Designing a minibinder for a nucleotidyltransferase domain

The target is a nucleotidyltransferase domain-containing protein from the TACK group of archaea, and the sequence here may cover just one domain. The binding site combines helices, strands and loops, with a nonpolar patch, a cluster of acidic side chains and stretches of accessible backbone.

Target sequence: MEKIVKRRIKVRDKVIKDAKSFVRCVSKIIKIKNAILFGSYARGDFNAWSDVDILIVADDEIPSNPIHRLEMIMKCIQKYPFIEPIIVNSIEYSRLKKKKNPIIQECEKYGIELI

Starting binder, 75 residues: MTLEEFLEELAEVAKEEIDRSARRFFRQFLIQLQDDPDNEKKYLRQLREFVRNNKPEANDVVDKLEDELERFREQ

Structure prediction before any mutation:
């Protein structure tokens, strides 16, 4: 019991460390207001197949085209292929929050700030 | 069912039908569509162009997505 819990804490700590390194990579490309780990690693119910979900809240002009938005940071994604980012700007974050978007609600309830 | 809940279900279904490298673009498309649904045609054209040029095996998924969006709007 204690051994399994310690192992899970180590796995999660390593994931958070890698997530912070990913965010540092992204921050060299765009100005970031916040970066939030969400999903199973934030909640603690992850398994070996879980994605590492990160919401990037940009404080910068970013493309409206969803494809171009992710292509901006493709080099960071390729370096950390287990990380699944979503990129929004501050205005989009606020509007999605008012609409009770499930991802934003998850970030508000369980999210771990990476900055 | 709300538009937000519908779009999240589509994202989960897409995980099973498309590979990981394309899947993240569908998820980004869906969250931007939820924020700005008046631009659905523009976002969908952009996603379709990407899939056609880079992941043609996912064209079927884009067709299904477009059909489901039309059905949702007509309820």
């Amino acid at each position: 019991m204690e051994k399994i819990v310690k192992r899970r804490i180590k796995v999660r700590d390593k994931v958070i460390k890698d997530a912070k390194s990913f965010v540092r990579c992204v921050s060299k490309i765009i100005k970031i207001k916040n970066a939030i780990l969400f999903g199973s690693y934030a909640r603690g119910d992850f398994n070996a197949w879980s994605d590492v979900d990160i919401l990037i809240v940009a404080d910068d002009e970013i493309p409206s085209n969803p494809i171009h938005r992710l292509e901006m940071i493709m080099k960071c994604i390729q370096k950390y292929p287990f990380i699944e980012p979503i990129i929004v700007n501050s205005i989009e974050y606020s509007r999605l929050k008012k609409k009770k978007n499930p991802i934003i609600q998850e970030c508000e309830k369980y999210g771990i700030e990476l900055i | 069912m709300t538009l937000e809940e519908f779009l999240e279900e589509l994202a989960e279904v897409a995980k099973e039908e498309i590979d990981r490298s394309a899947r993240r673009f569908f998820r980004q498309f869906l969250i931007q569509l939820q924020d700005d649904p008046d631009n659905e045609k523009k976002y969908l054209r952009q996603l379709r162009e990407f899939v056609r040029n880079n992941k043609p095996e996912a064209n079927d998924v884009v067709d299904k997505l477009e059909d489901e969006l039309e059905r949702f709007r007509e309820q």

The binder meets this site mainly through its second helix. Every structure and every effect on binding described here is computed, not measured. Each design makes one substitution in the current lead, which at first is the starting binder.

Against the current lead, Q32F loses heavily on predicted affinity. The binder's Q32 hydrogen bonds to the backbone of target S64 and rests against P66 and R69. With phenylalanine, no reliable placement emerges. The ring cannot make that hydrogen bond, which may explain the loss.

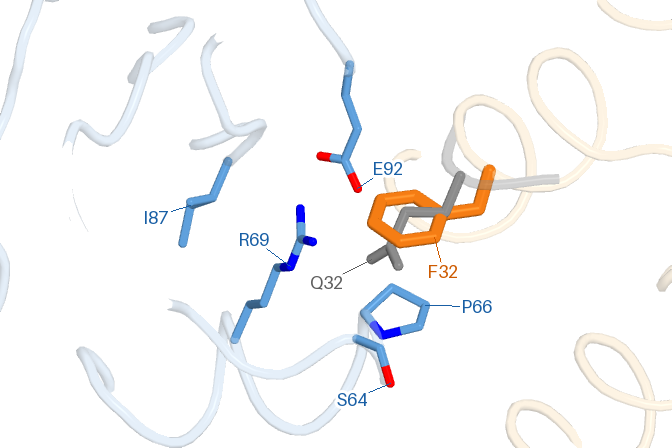
Q32F near target S64, P66 and R69, with the old side chain gray, the new one orange and target residues blue. Each close-up shows one of several predicted models, with close polar atoms joined by dashes; only those that persist from model to model count as bonds in the text.

The D35Y design is predicted to bind less strongly than the lead. Binder D35 forms a salt bridge with target R95 and a backbone hydrogen bond to K99, while lying near the like-charged E92. Tyrosine lies against E92, R95 and L96 but loses both polar links. Its bulk may suit this charged spot poorly.

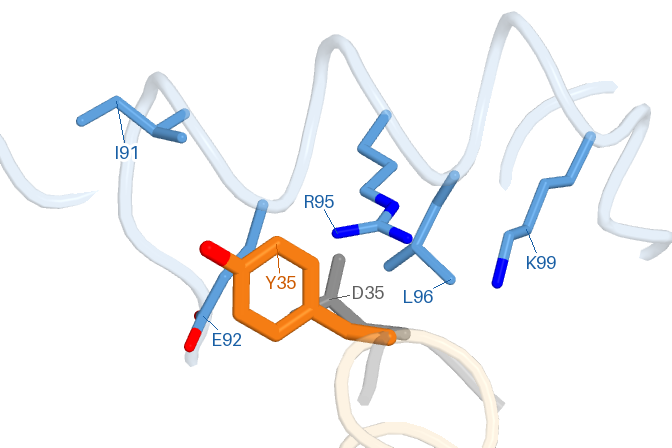
D35Y beside target E92, R95, L96 and K99.

Modelled with the target, L47H seems a weaker binder. L47, in the binder's third helix, only grazes target I67, and histidine makes no lasting contact. Several second-helix contacts also rearrange, so the more polar ring may disturb how the binder's helices support one another.

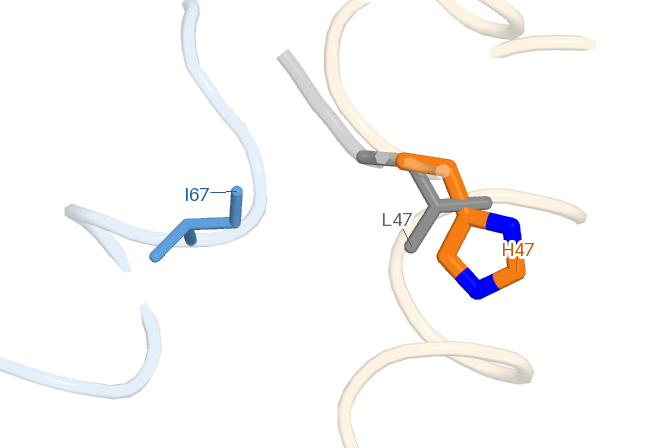
L47H with target I67.

Q46R in the binder greatly weakens predicted binding. Q46 rests against target N65, whereas arginine finds no steady partner. The whole binder shifts, bringing its M1 and F6 against target P66 and breaking hydrogen bonds from its R20 and Q34. The longer, charged side chain apparently disfavors the original placement.

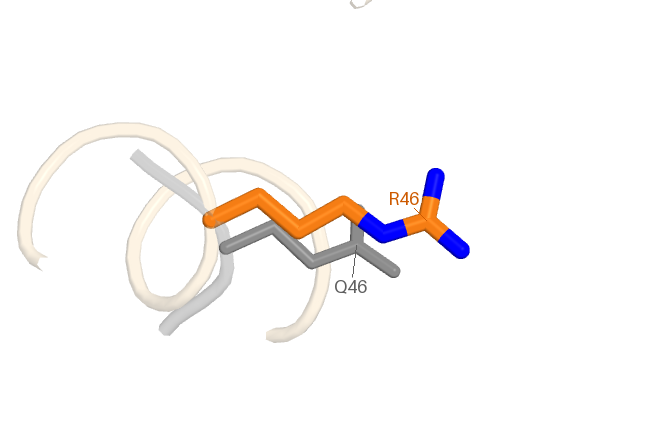
Q46R, with the old binder laid onto the new pose and no target residue close enough to draw.

F29W loses to the lead on computed affinity. Both rings sit against target P66, but with tryptophan the binder's neighboring F25 leaves target L70 and M74 for P66. The larger ring seems to keep its own contact at its neighbor's expense.

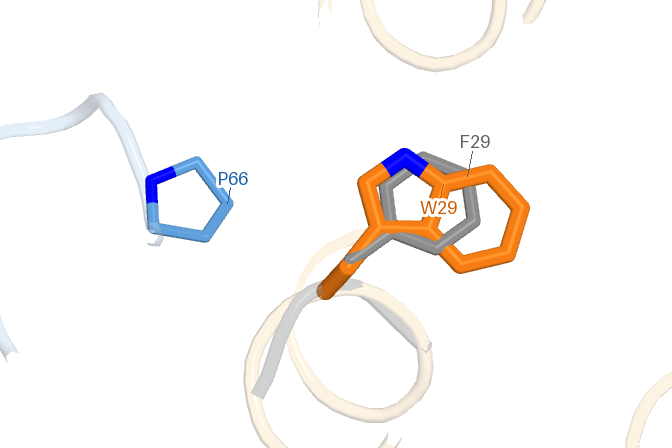
F29W next to target P66.

The Q28A design is expected to bind far less strongly. Binder Q28 lies against target P66 and L70 and hydrogen bonds to the backbone of strand residue I87. Alanine has neither the reach nor the amide for this, and the complex can no longer be modelled with confidence.

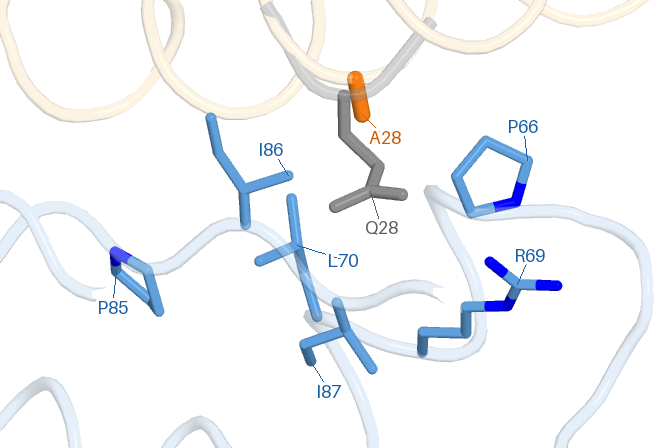
Q28A among target P66, L70 and I87.

In the modelled complex, R24F appears a much weaker binder. Binder R24 lies along target L70 and I77 and pairs its charge with E84. Phenylalanine touches I77 and E84 but cannot form a salt bridge. The binder's R23 and R27 pair with E84 instead, apparently without making up the loss.

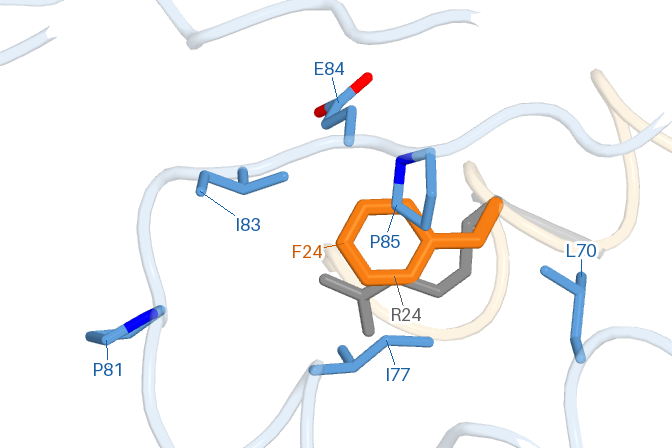
R24F near target L70, I77 and E84.

R20E sharply weakens computed binding. Binder R20 forms salt bridges with target D51 and E84 and hydrogen bonds to the backbone of P81 and F82. Glutamate gives these up and places a negative charge near E84, probably turning attraction into repulsion.

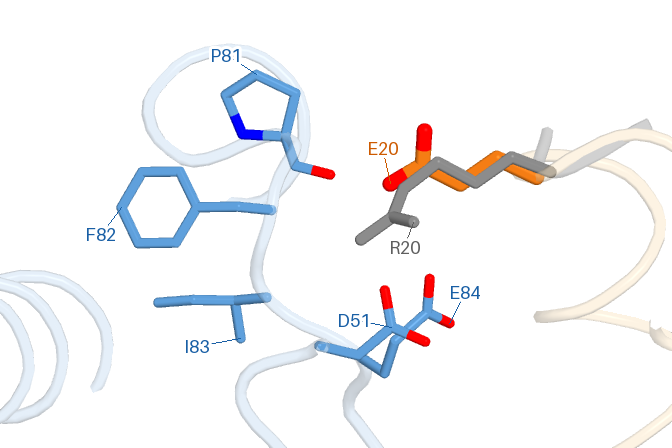
R20E facing target D51, P81, F82 and E84.

On predicted affinity, F25I falls behind the lead. Binder F25 covers the nonpolar target residues I67, L70 and M74. Isoleucine keeps I67 and L70 but misses M74, suggesting that this patch needs reach as well as hydrophobicity.

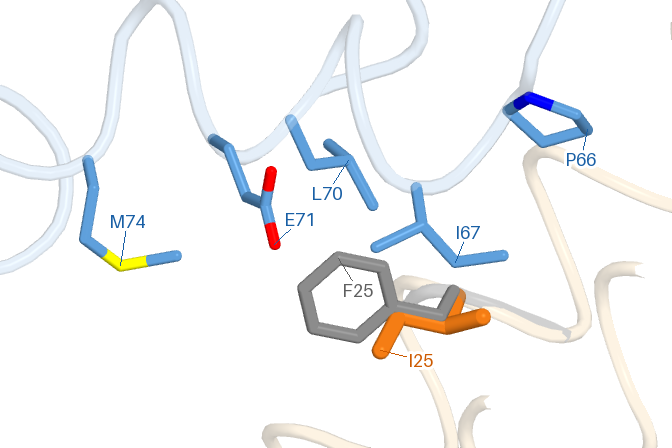
F25I by target I67, L70 and M74.

The Q34A design is predicted to bind more strongly and becomes the current lead. Binder Q34 touches target L96 and N101 and hydrogen bonds to N101. Alanine keeps only the backbone hydrogen bond to K99, while the binder's E4 gains contact with N101. The contacts do not clearly explain the gain, though alanine favors helices and may leave room for the target's loop.

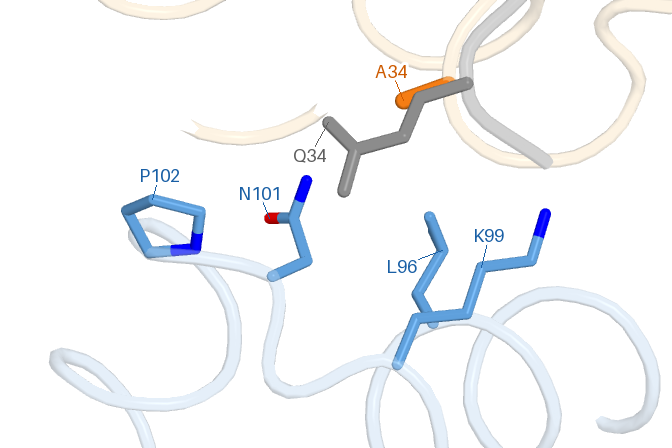
Q34A near target L96, K99 and N101.

When modelled, F29Q looks a far weaker binder than this lead. The binder's F29 ring rests on target P66, and with glutamine no dependable binding arrangement is found. Taken with F29W, this suggests a need for a nonpolar surface of about phenylalanine's size.

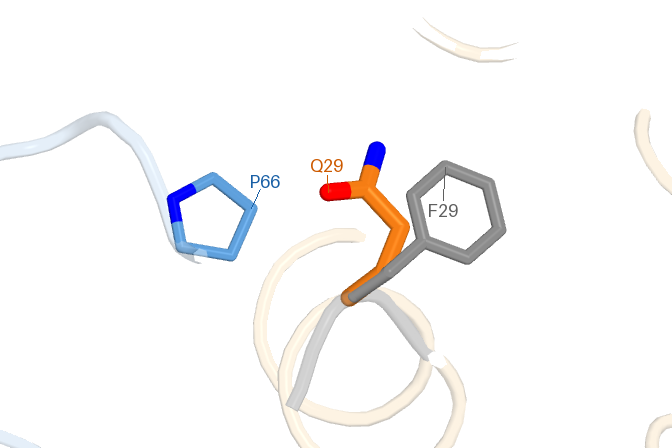
F29Q with target P66.

E4Y, in the binder's first helix, weakens predicted binding. E4 lies against target K99, N101 and P102. Tyrosine touches K99 and hydrogen bonds to it, but loses the other two residues, so the ring may fit this loop less well.

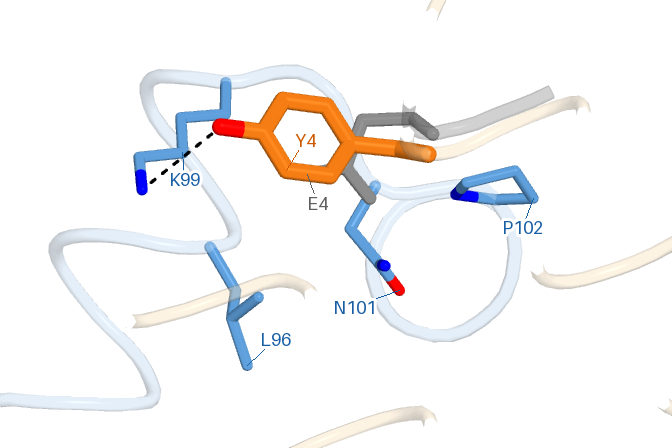
E4Y beside target K99, N101 and P102.

E4Q wins on predicted affinity and becomes the current lead, with Q34A carried forward. Glutamine gives up target P102, stays against K99 and N101, and adds a hydrogen bond to N101. Elsewhere, binder E8 reaches target I103 and binder K15 pairs with target D51. An amide can both donate and accept hydrogen bonds, which plausibly suits the asparagine.

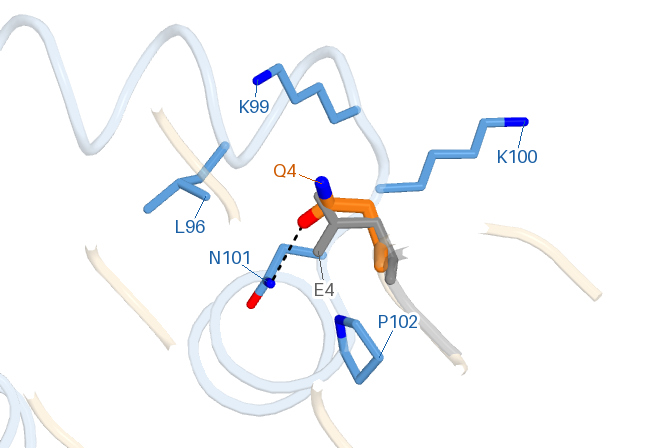
E4Q near target K99, N101 and P102.

The D35A design is expected to bind about as strongly as the lead, and D35 stays. Alanine still touches target E92 and L96, losing the salt bridge to R95 and the backbone bond to K99 but also the like-charge encounter with E92. These effects may cancel. Tyrosine lost the same links, so its poorer result probably involves its size.

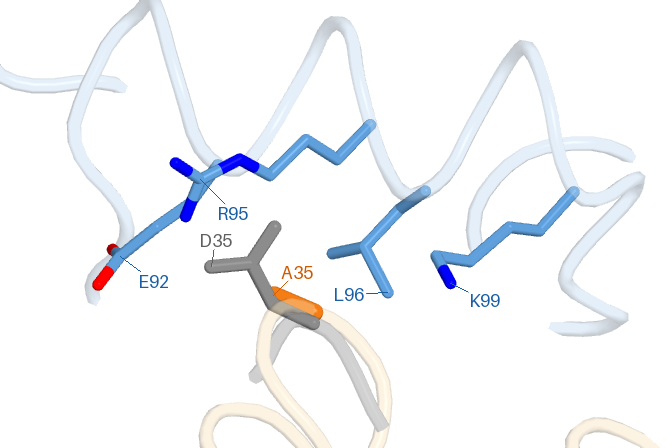
D35A among target E92, R95, L96 and K99.

In complex with the target, Q28N is modelled as a weaker binder. Asparagine hydrogen bonds to the backbone of target P85 and I87 and touches L70, but lacks glutamine's packing against P66 and I87. Binder F29 also leaves P66. Side-chain length therefore seems to matter along with the amide.

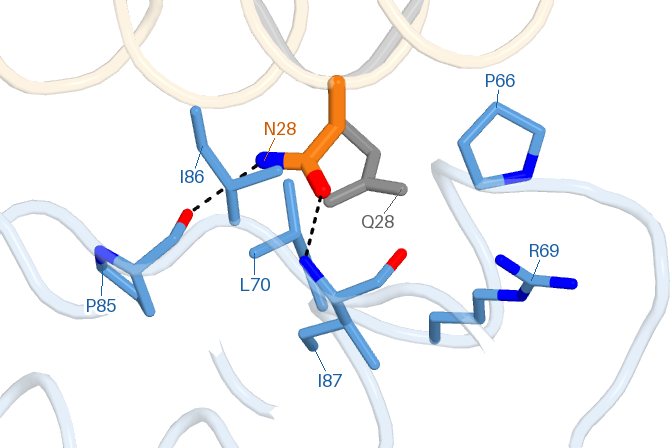
Q28N near target P66, L70, P85 and I87.

F50L greatly weakens predicted binding. In the binder's third helix, both phenylalanine and leucine touch target I67, while binder R24 trades contact with target L70 for a hydrogen bond to the I83 backbone. These modest changes do not explain so large a loss.

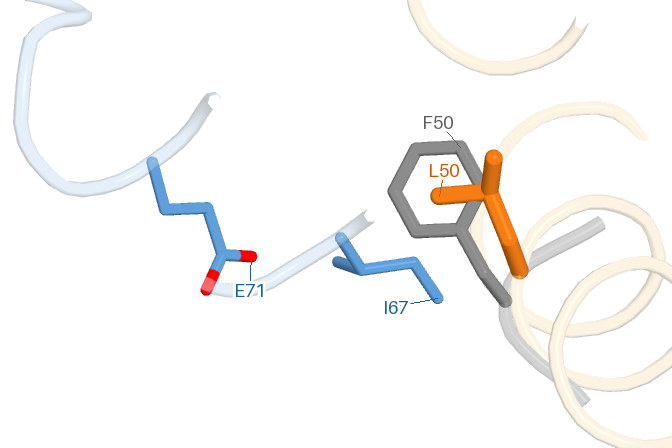
F50L by target I67 and E71.

Against the lead, R24P loses on computed affinity. Proline only brushes target L70 and P85, the salt bridge to E84 disappears, and binder R20 loses its own bridge to E84. Proline may also distort the helix, but the missing positive charge is a likely cause shared with R24F.

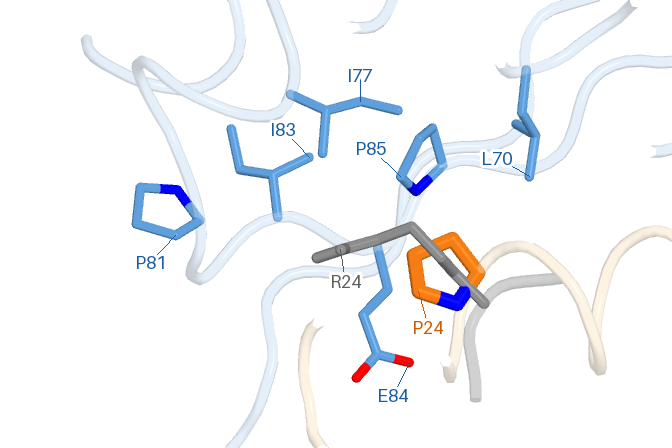
R24P near target L70, E84 and P85.

The best design overall carries Q34A and E4Q. Its interface is modelled with confidence, and it is predicted to bind far better than the starting binder.

Final sequence: MTLQEFLEELAEVAKEEIDRSARRFFRQFLIQLADDPDNEKKYLRQLREFVRNNKPEANDVVDKLEDELERFREQ

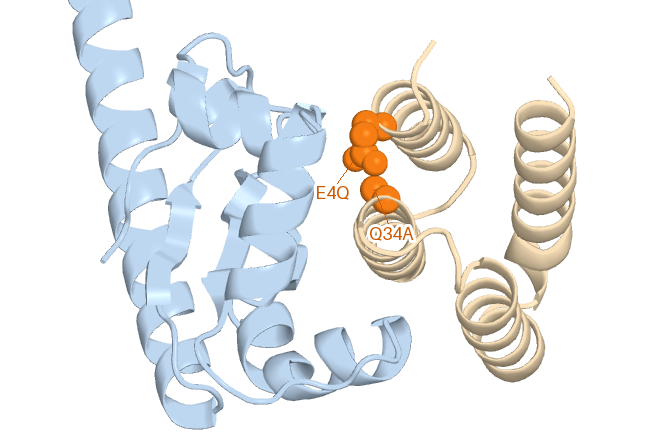
The whole final complex, with the target pale blue, the binder pale orange and the substituted side chains as orange spheres.

The predictions favor a binder whose second helix matches each part of the site. Arginines at binder positions 20 and 24 meet the target's acidic D51 and E84. Phenylalanines at 25, 29 and 50 cover the nonpolar patch of target P66, I67, L70 and M74. Glutamines at 28 and 32 reach the target backbone at I87 and S64. Near the target's K99 and N101, the models prefer glutamine at binder position 4 and alanine at 34, while 35 accepts aspartate or alanine.

The predictions argue against reversing the charge at binder position 20, removing it at 24, shortening 28 or resizing the phenylalanines. They also disfavor aromatic rings at 4, 32 and 35, arginine in place of Q46 and histidine in place of L47.